Designing a nanobody against an RNase H domain protein

How can a binder grip a surface where greasy side chains lie among long, flexible charged ones? It must cover the nonpolar atoms while leaving polar groups with partners or access to water. That is the problem at this largely helical site on an RNase H type-1 domain-containing protein from the Microgenomates group.

Target sequence: MKLSIFCDGGARGNPGPAATGFVVKDHTGHILHQHSEAIGTATNNVAEYRAVLSALQWLIPQLDARRYQLDAVNFFLDSALVVNQLNGRFKIKSAHLRDLIVQVKILESKVTAPITYTAIPRTQNSQADSLVNQALDSSFL

Starting nanobody: DVQLVESGGGLVQPGGSLRLSCAASESLADIDYMAWYRQGPGEQRELVAVISSEGRTKYADSVKGRFTISRDNAKNMVYLLMSNLRPEDTAVYYCNRWSPGPWGQGTQVTVSS

In silico complex, binder last:
């Protein structure tokens, strides 16, 4: 089975109130899971990394329970910067982002299936973007 | 793309020391993070230590105080100095630049009681 995981994170202000969202799809595009979460005050890039971390935190218990037998896990983000950093291509200058990518790589190492990270246009990440906005709108309360 | 070759593994008694080496086929100067991973018998691969191009390090809790990662950019080498070795440190050790693959052959470390 191959999973496609669409991640987005964003803030209203940079920094500002921030949230994460992710959508998990099978190879036919059927939604298997979706999640959103307000994360307090953060930058856009912190929110993008936190979205990937959140998706990995969801995925690992599913593999431990053997709910899925995976051939691949394909991550999609609309941030080319974050994608290139996750693929080891760009240096990370922020101390906070450096701590987050280490946490991502720790969780990533627990997934035995091949993982990819791919940058996509924002228009192709609309479902994850909607989850982020939903979480930000809800946190107004 | 970048080839990484691990060496320096072997059989060692508990409490002993080993230094693992990772030779890179290309310059490390443009590679931000270098890492050591290990995979024990029947276990998942785990991150052991990481070092940035500026020399910042982080370690798994299980190896803190016993393992030291270092890099020599002039020689295109990454090292893992392992001291006070324990049977649970028995694993194949892999060097990686935080890419999804390919993984090298690794180097076997066996700590026998």
């Amino acid at each position: 089975m191959k999973l496609s995981i669409f991640c987005d994170g964003g803030a209203r202000g940079n920094p500002g109130p921030a949230a994460t969202g992710f959508v998990v799809k099978d190879h036919t595009g059927h939604i298997l899971h979706q999640h959103s979460e307000a994360i307090g005050t953060a930058t856009n890039n912190v929110a993008e990394y936190r979205a990937v971390l959140s998706a990995l935190q969801w995925l690992i218990p599913q593999l431990d329970a053997r709910r899925y037998q995976l051939d691949a896990v394909n991550f999609f983000l609309d941030s080319a910067l974050v994608v290139n950093q996750l693929n080891g291509r760009f240096k990370i200058k922020s101390a906070h982002l450096r701590d987050l990518i280490v946490q991502v790589k720790i969780l990533e190492s627990k997934v035995t299936a091949p993982i990819t990270y791919t940058a996509i246009p924002r228009t192709q990440n609309s479902q994850a973007d909607s989850l982020v906005n939903q979480a930000l709108d809800s946190s107004f309360l | 793309d970048v080839q990484l070759v691990e060496s320096g593994g072997g059989l060692v008694q508990p409490g002993g020391s080993l230094r693992l080496s990772c030779a890179a086929s290309e310059s490390l100067a443009d590679i931000d993070y270098m890492a050591w991973y290990r995979q024990g018998p029947g276990e998942q691969r785990e991150l052991v230590a990481v070092i940035s191009s500026e020399g910042r390090t982080k370690y798994a809790d299980s190896v803190k105080g016993r393992f030291t990662i270092s890099r020599d950019n002039a020689k295109n080498m990454v090292y893992l100095l392992m001291s006070n070795l324990r049977p649970e440190d028995t694993a194949v050790y892999y060097c990686n630049r935080w890419s999804p693959g390919p993984w090298g052959q690794g180097t076997q470390v066996t700590v026998s009681s």

All structures and binding effects here are computed estimates that only experiments could confirm. Numbering runs sequentially along each chain and follows no antibody scheme. Mutations are always in the nanobody, and target residues are labelled as such. Each variant is built on and compared with the incumbent, the best design so far.

Q: What does p.Asp32Gly + p.Pro100Arg do? Asp32, in the binding loop CDR1, rests against target Lys91 and hydrogen-bonds to the backbone of target Ile92. Pro100, in CDR3, grazes target Asn87 and Ile115.

A: Predicted affinity falls sharply, and no reliable binding arrangement emerges. Glycine lacks the bonding side chain, and both mutations may loosen their loops, so either could be responsible.

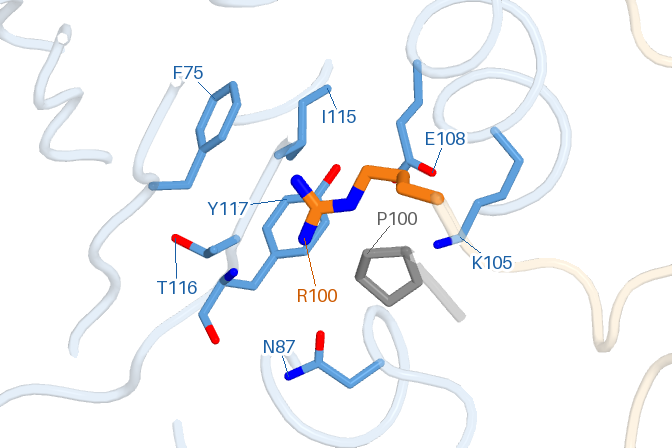
The p.Pro100Arg mutation is overlaid on the earlier pose near target Asn87, Ile115 and Tyr117, with the old side chain gray, the new one orange and target residues blue. Throughout, dashed lines are the polar contacts of just the one model drawn; the text counts only contacts that most of the models share.

Q: How does p.Asp30Gly + p.Ser99Asp fare? Asp30 in CDR1 has no lasting contact with the target, and Ser99 in CDR3 only brushes target Asn87.

A: This is a much better predicted binder and becomes the incumbent. Neither position gains a contact, but the backbone of nanobody Trp98 trades its hydrogen bond to target Lys105 for one to the backbone of target Gly88. The loops may settle differently, though neither mutation can be credited alone.

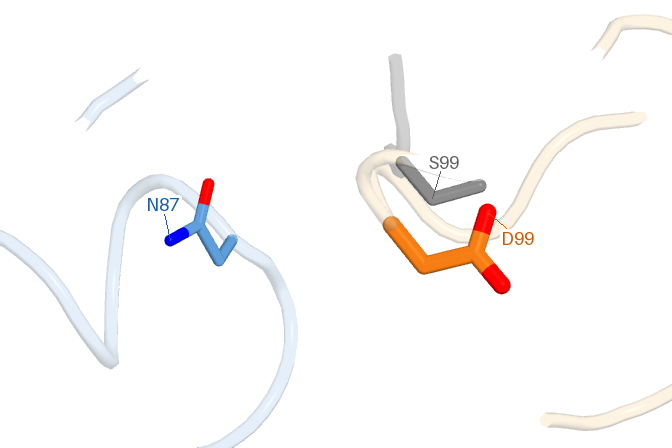
The p.Ser99Asp mutation is shown beside target Asn87.

Q: What follows from p.Asp32Glu + p.Arg56Lys? Asp32 still meets target Lys91 and Ile92, while Arg56 in CDR2 sits near another positive charge, target Arg98.

A: The predicted effect is negative. Glu32 still touches target Lys91 but loses the hydrogen bond, and Lys56 leaves the like charges together. Nanobody Arg97 also loses its bond to target Gly88. These losses seem to outweigh gains elsewhere, including a salt bridge from nanobody Glu54 to target Lys91.

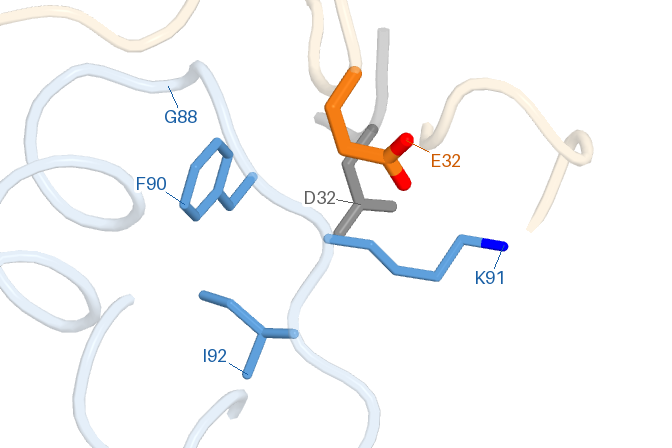
The p.Asp32Glu mutation appears with target Lys91 and Ile92.

Q: What about p.Asp32Ser + p.Lys58Gln? Asp32 bonds to the target loop at Ile92, and Lys58 in CDR2 lies against target Val102.

A: The calculation strongly disfavors the pair and cannot place the nanobody with confidence. Serine may be too short to replace aspartate, but the loss of lysine could also matter.

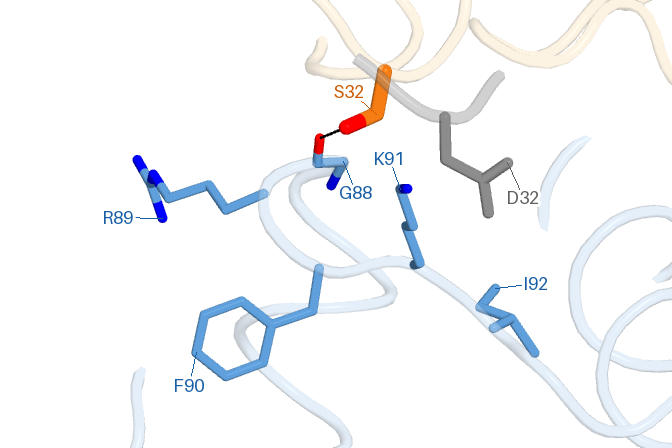
The p.Asp32Ser mutation is shown with target residues Gly88 through Ile92.

Q: How does p.Ser53Asn + p.Arg97Gly compare? Ser53 in CDR2 grazes target Lys91, and Arg97 in CDR3 hydrogen-bonds to the backbone of target Gly88.

A: It is a far poorer predicted binder, with no dependable pose. Glycine removes the hydrogen-bond donor and adds flexibility, a plausible cause, although the asparagine is not tested separately.

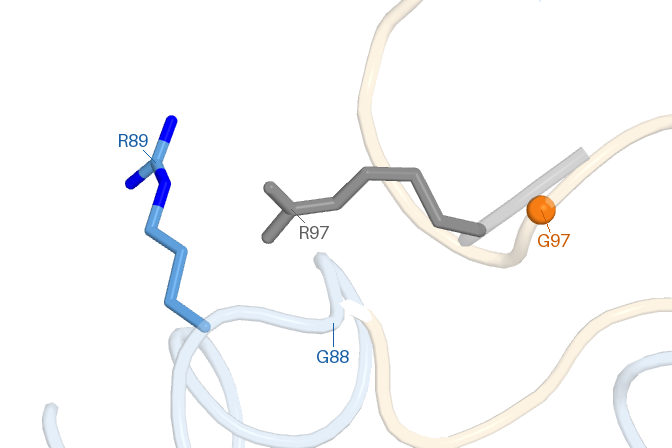
The p.Arg97Gly mutation appears beside target Gly88 and Arg89.

Q: What happens with p.Arg97Lys + p.Asp99Glu? Arg97 bonds to target Gly88, and nanobody Asp99 lightly touches target Asn87.

A: The pair is predicted to weaken binding greatly, and the placement becomes uncertain. Both charges are preserved, which suggests that side-chain length and shape matter in this part of CDR3.

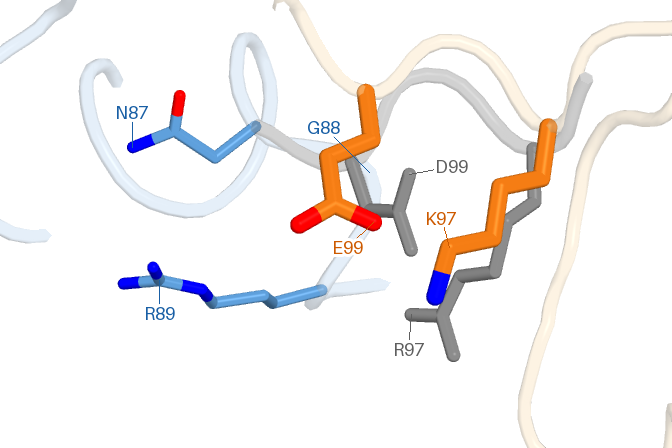
The p.Arg97Lys + p.Asp99Glu pair is drawn with target Asn87, Gly88 and Arg89.

Q: What does p.Arg97Trp + p.Trp98Phe do? Arg97 and the backbone of Trp98 both bond to target Gly88, and the tryptophan rings cover target Ile101 and Lys105.

A: Predicted affinity falls steeply, leaving no trustworthy complex to inspect. Tryptophan at 97 may be unable to copy arginine's bonding geometry, but this variant alone cannot separate the mutations.

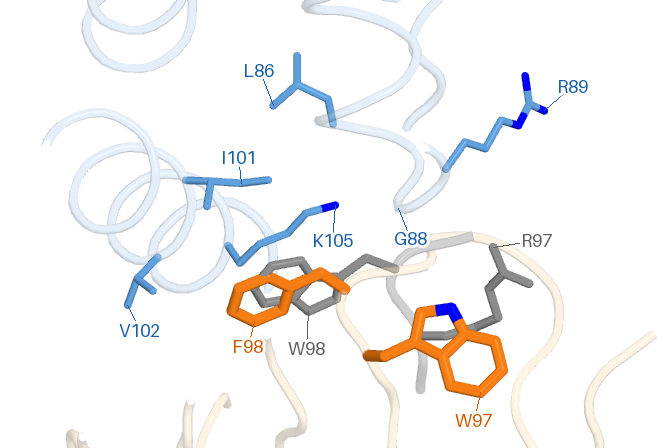
The p.Arg97Trp + p.Trp98Phe pair is shown with target Gly88, Ile101, Val102 and Lys105.

Q: How does p.Ala29Val + p.Arg97Lys fare? Ala29 in CDR1 just reaches target Lys91, and Arg97 holds the backbone of target Gly88.

A: It is disfavored by the calculation. Val29 makes no persistent contact, and Lys97 only skims target Gly88. Lysine's shorter reach and single amino group probably substitute poorly for arginine's flat guanidinium, though valine may contribute.

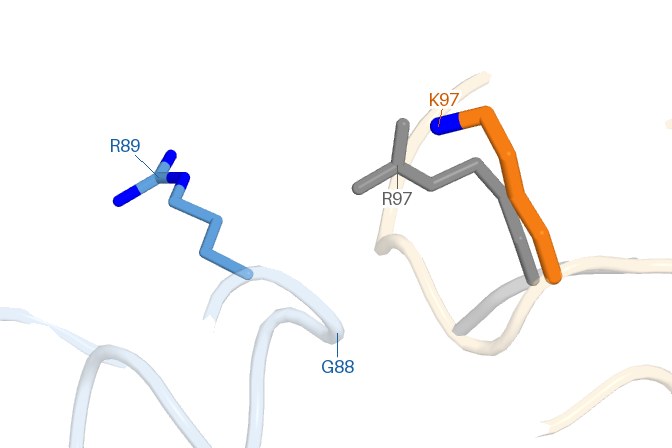
The p.Arg97Lys mutation appears beside target Gly88 and Arg89.

Q: What does p.Trp98Phe do alone? Trp98 lies on target Ile101 and Lys105, with its backbone bonded to target Gly88.

A: Predicted affinity rises, making this the incumbent. Phe98 keeps those contacts, adds target Val102 and restores the hydrogen bond from its backbone to target Lys105. Nanobody Tyr33 now meets target Ile101, and nanobody Pro100 settles on target Ile115 and Tyr117. The smaller ring seems to let the surfaces fit more closely, which points to p.Arg97Trp as the trouble in the earlier pair.

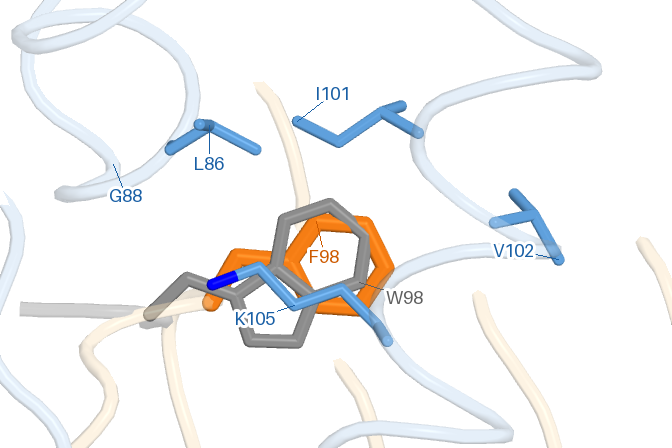
The p.Trp98Phe mutation is drawn with target Gly88, Ile101, Val102 and Lys105.

Q: What follows from p.Asp32Glu + p.Tyr33Trp? Asp32 engages target Lys91 and Ile92, while its CDR1 neighbor Tyr33 leans on target Arg98 and Ile101.

A: This is a poorer predicted binder. Trp33 adds contact with target Val102, but Glu32 loses the bond to target Ile92, and nanobody Phe98 loses its bond to target Gly88. The extra nonpolar contact apparently does not repay the lost hydrogen bonds.

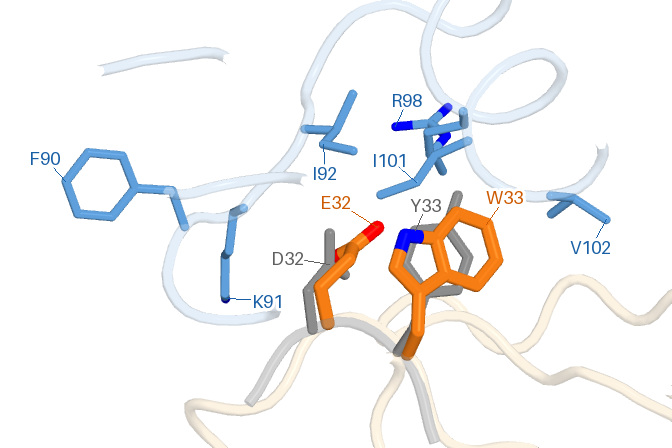
The p.Asp32Glu + p.Tyr33Trp pair appears with target Lys91, Ile92, Arg98, Ile101 and Val102.

Q: What about p.Tyr33Phe + p.Phe98Leu? Tyr33 touches target Arg98 and Ile101, and Phe98 spans target Ile101, Val102 and Lys105.

A: The predicted effect is strongly negative, and no clear pose results. Leucine is nonpolar but may fit the helix less well than a flat ring. The missing tyrosine hydroxyl is another candidate on this evidence.

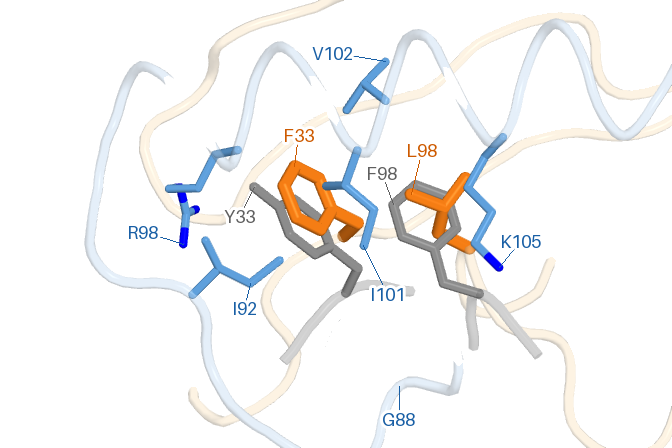
The p.Tyr33Phe + p.Phe98Leu pair is shown with target Arg98, Ile101, Val102 and Lys105.

Q: How does p.Arg97Glu + p.Phe98Gln compare? Both original residues bond to target Gly88, and Phe98 also covers the helix around target Ile101.

A: Predicted affinity falls a long way, with the binding geometry unresolved. Glutamate cannot donate a hydrogen bond to a backbone carbonyl, and glutamine brings a polar group to a greasy patch, so both are plausible causes.

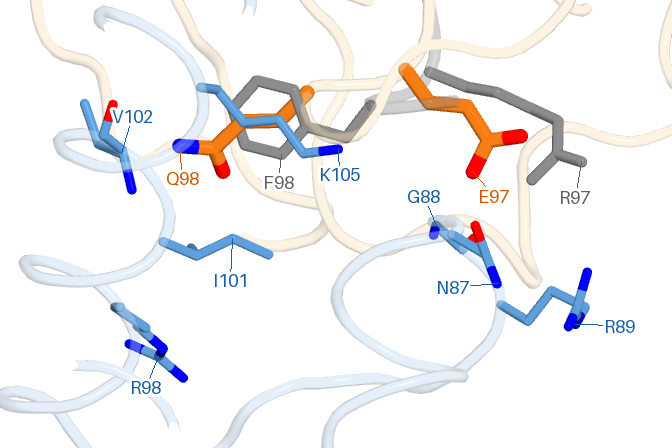
The p.Arg97Glu + p.Phe98Gln pair is overlaid on the earlier pose near target Gly88, Ile101 and Lys105.

Q: What happens with p.Lys58Tyr + p.Arg97Lys? In the incumbent, Lys58 forms a salt bridge with target Asp99, and Arg97 bonds to target Gly88.

A: The variant is heavily disfavored by the calculation and has no convincing placement. Tyrosine cannot form the salt bridge, which may compound the suspected cost of lysine at 97.

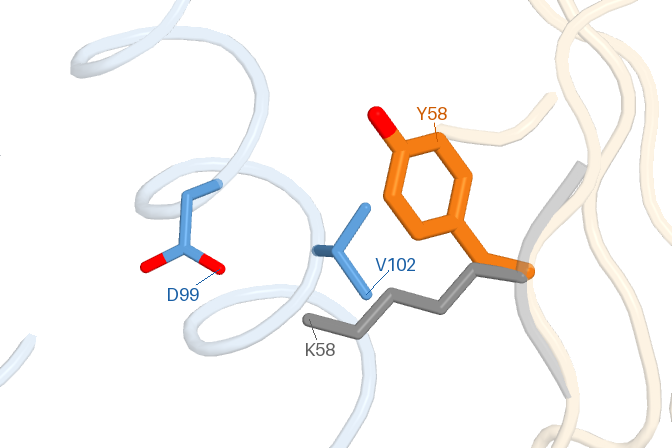
The p.Lys58Tyr mutation is overlaid on the earlier pose beside target Asp99 and Val102.

Q: What does p.Asp32Tyr do alone? Asp32 rests on target Lys91 and bonds to the backbone of target Ile92.

A: It is predicted to weaken binding greatly. Tyr32 still touches target Lys91, but the hydrogen bond disappears. This single mutation isolates position 32 and suggests that a short carboxylate suits the target loop much better than a bulky ring.

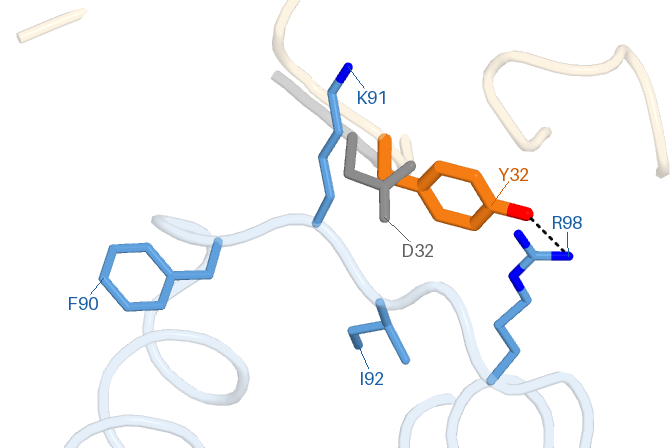
The p.Asp32Tyr mutation appears with target Phe90, Lys91, Ile92 and Arg98.

Q: How does p.Tyr33Phe + p.Ser52Asp fare? Tyr33 lies against target Arg98 and Ile101, while Ser52 in CDR2 has no regular partner on the target.

A: The predicted effect is positive, and the variant becomes the incumbent. Phe33 keeps the ring contacts, Asp52 brushes target Arg98, and framework Leu47 of the nanobody gains contact with target Lys105. The new acid may ease the repulsion between nanobody Arg56 and target Arg98, though neither mutation is isolated. The hydroxyl looks dispensable here, making leucine the likelier problem in p.Tyr33Phe + p.Phe98Leu.

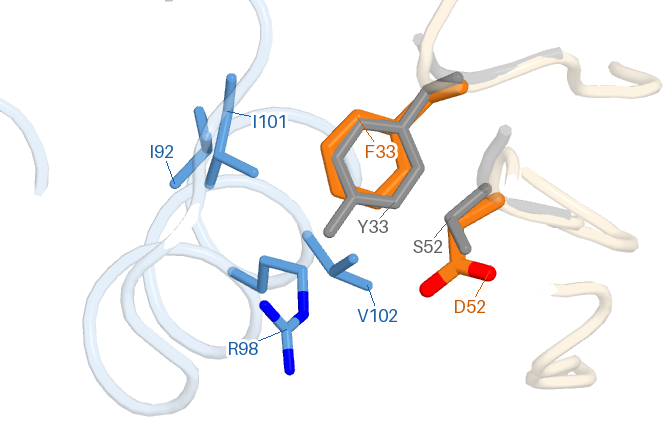
The p.Tyr33Phe + p.Ser52Asp pair is drawn with target Ile92, Arg98, Ile101 and Val102.

Q: What follows from p.Asp52Tyr + p.Pro100Ala? Asp52 just reaches target Arg98, and Pro100 sits on target Ile115 and Tyr117.

A: This is a much poorer predicted binder, with no reliable pose. Tyrosine replaces charge with bulk, while alanine gives up proline's rigidity and some nonpolar surface. Either could explain the result.

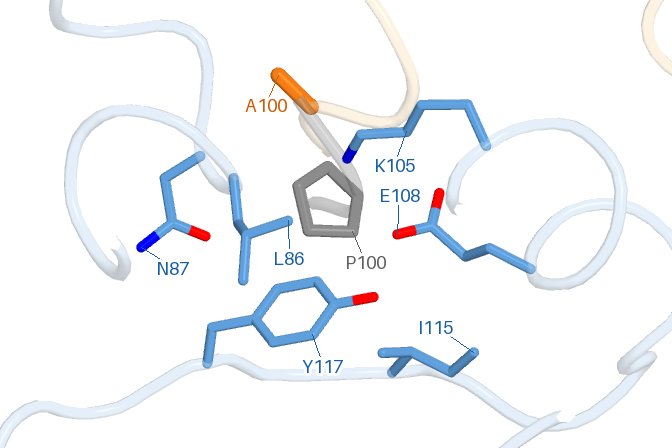
The p.Pro100Ala mutation is overlaid on the earlier pose near target Asn87, Ile115 and Tyr117.

The best design overall carries p.Asp30Gly + p.Tyr33Phe + p.Ser52Asp + p.Trp98Phe + p.Ser99Asp. It is a far better predicted binder than the starting nanobody, and its interface is modelled with confidence.

Final nanobody: DVQLVESGGGLVQPGGSLRLSCAASESLAGIDFMAWYRQGPGEQRELVAVIDSEGRTKYADSVKGRFTISRDNAKNMVYLLMSNLRPEDTAVYYCNRFDPGPWGQGTQVTVSS

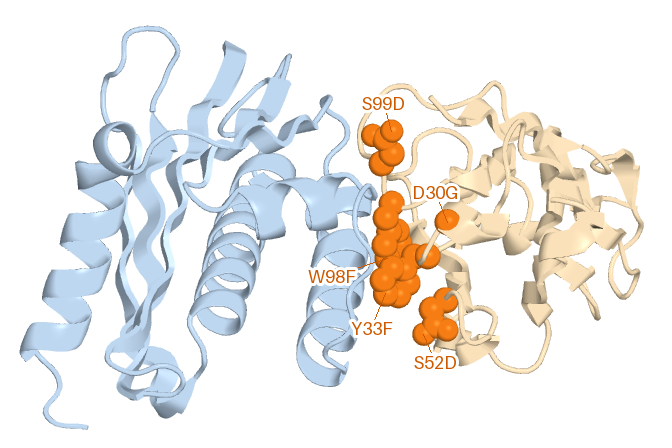
The whole final complex shows the target in pale blue and the nanobody in pale orange, with side chains that differ from the start as orange spheres.

The predictions favor compact aromatic rings over the target's nonpolar patch, with hydrogen bonds to the nearby loop backbone. Nanobody Phe98 covers target Ile101, Val102 and Lys105 and is preferred to tryptophan, while nanobody Phe33 meets target Arg98 and Ile101. Along the loop, nanobody Asp32 bonds to target Ile92, and nanobody Arg97 and the Phe98 backbone bond to target Gly88.

Around this center, the favored nanobody pairs its Lys58 with target Asp99 and rests its Pro100 on target Ile115 and Tyr117. Its framework residues Tyr37, Gln44, Arg45 and Leu47 line the target helix between Lys105 and Lys110. Its Gly30, Asp52 and Asp99 make little or no direct contact and arrive in favored pairs, so their individual value is uncertain.

The calculations argue against replacing nanobody Asp32 or Arg97, even with the same charge, and against giving up the ring at 98, the lysine at 58 or the proline at 100. Most of these warnings rest on paired mutations, but together they suggest that this site needs side chains of a particular reach and shape as well as suitable charge and polarity.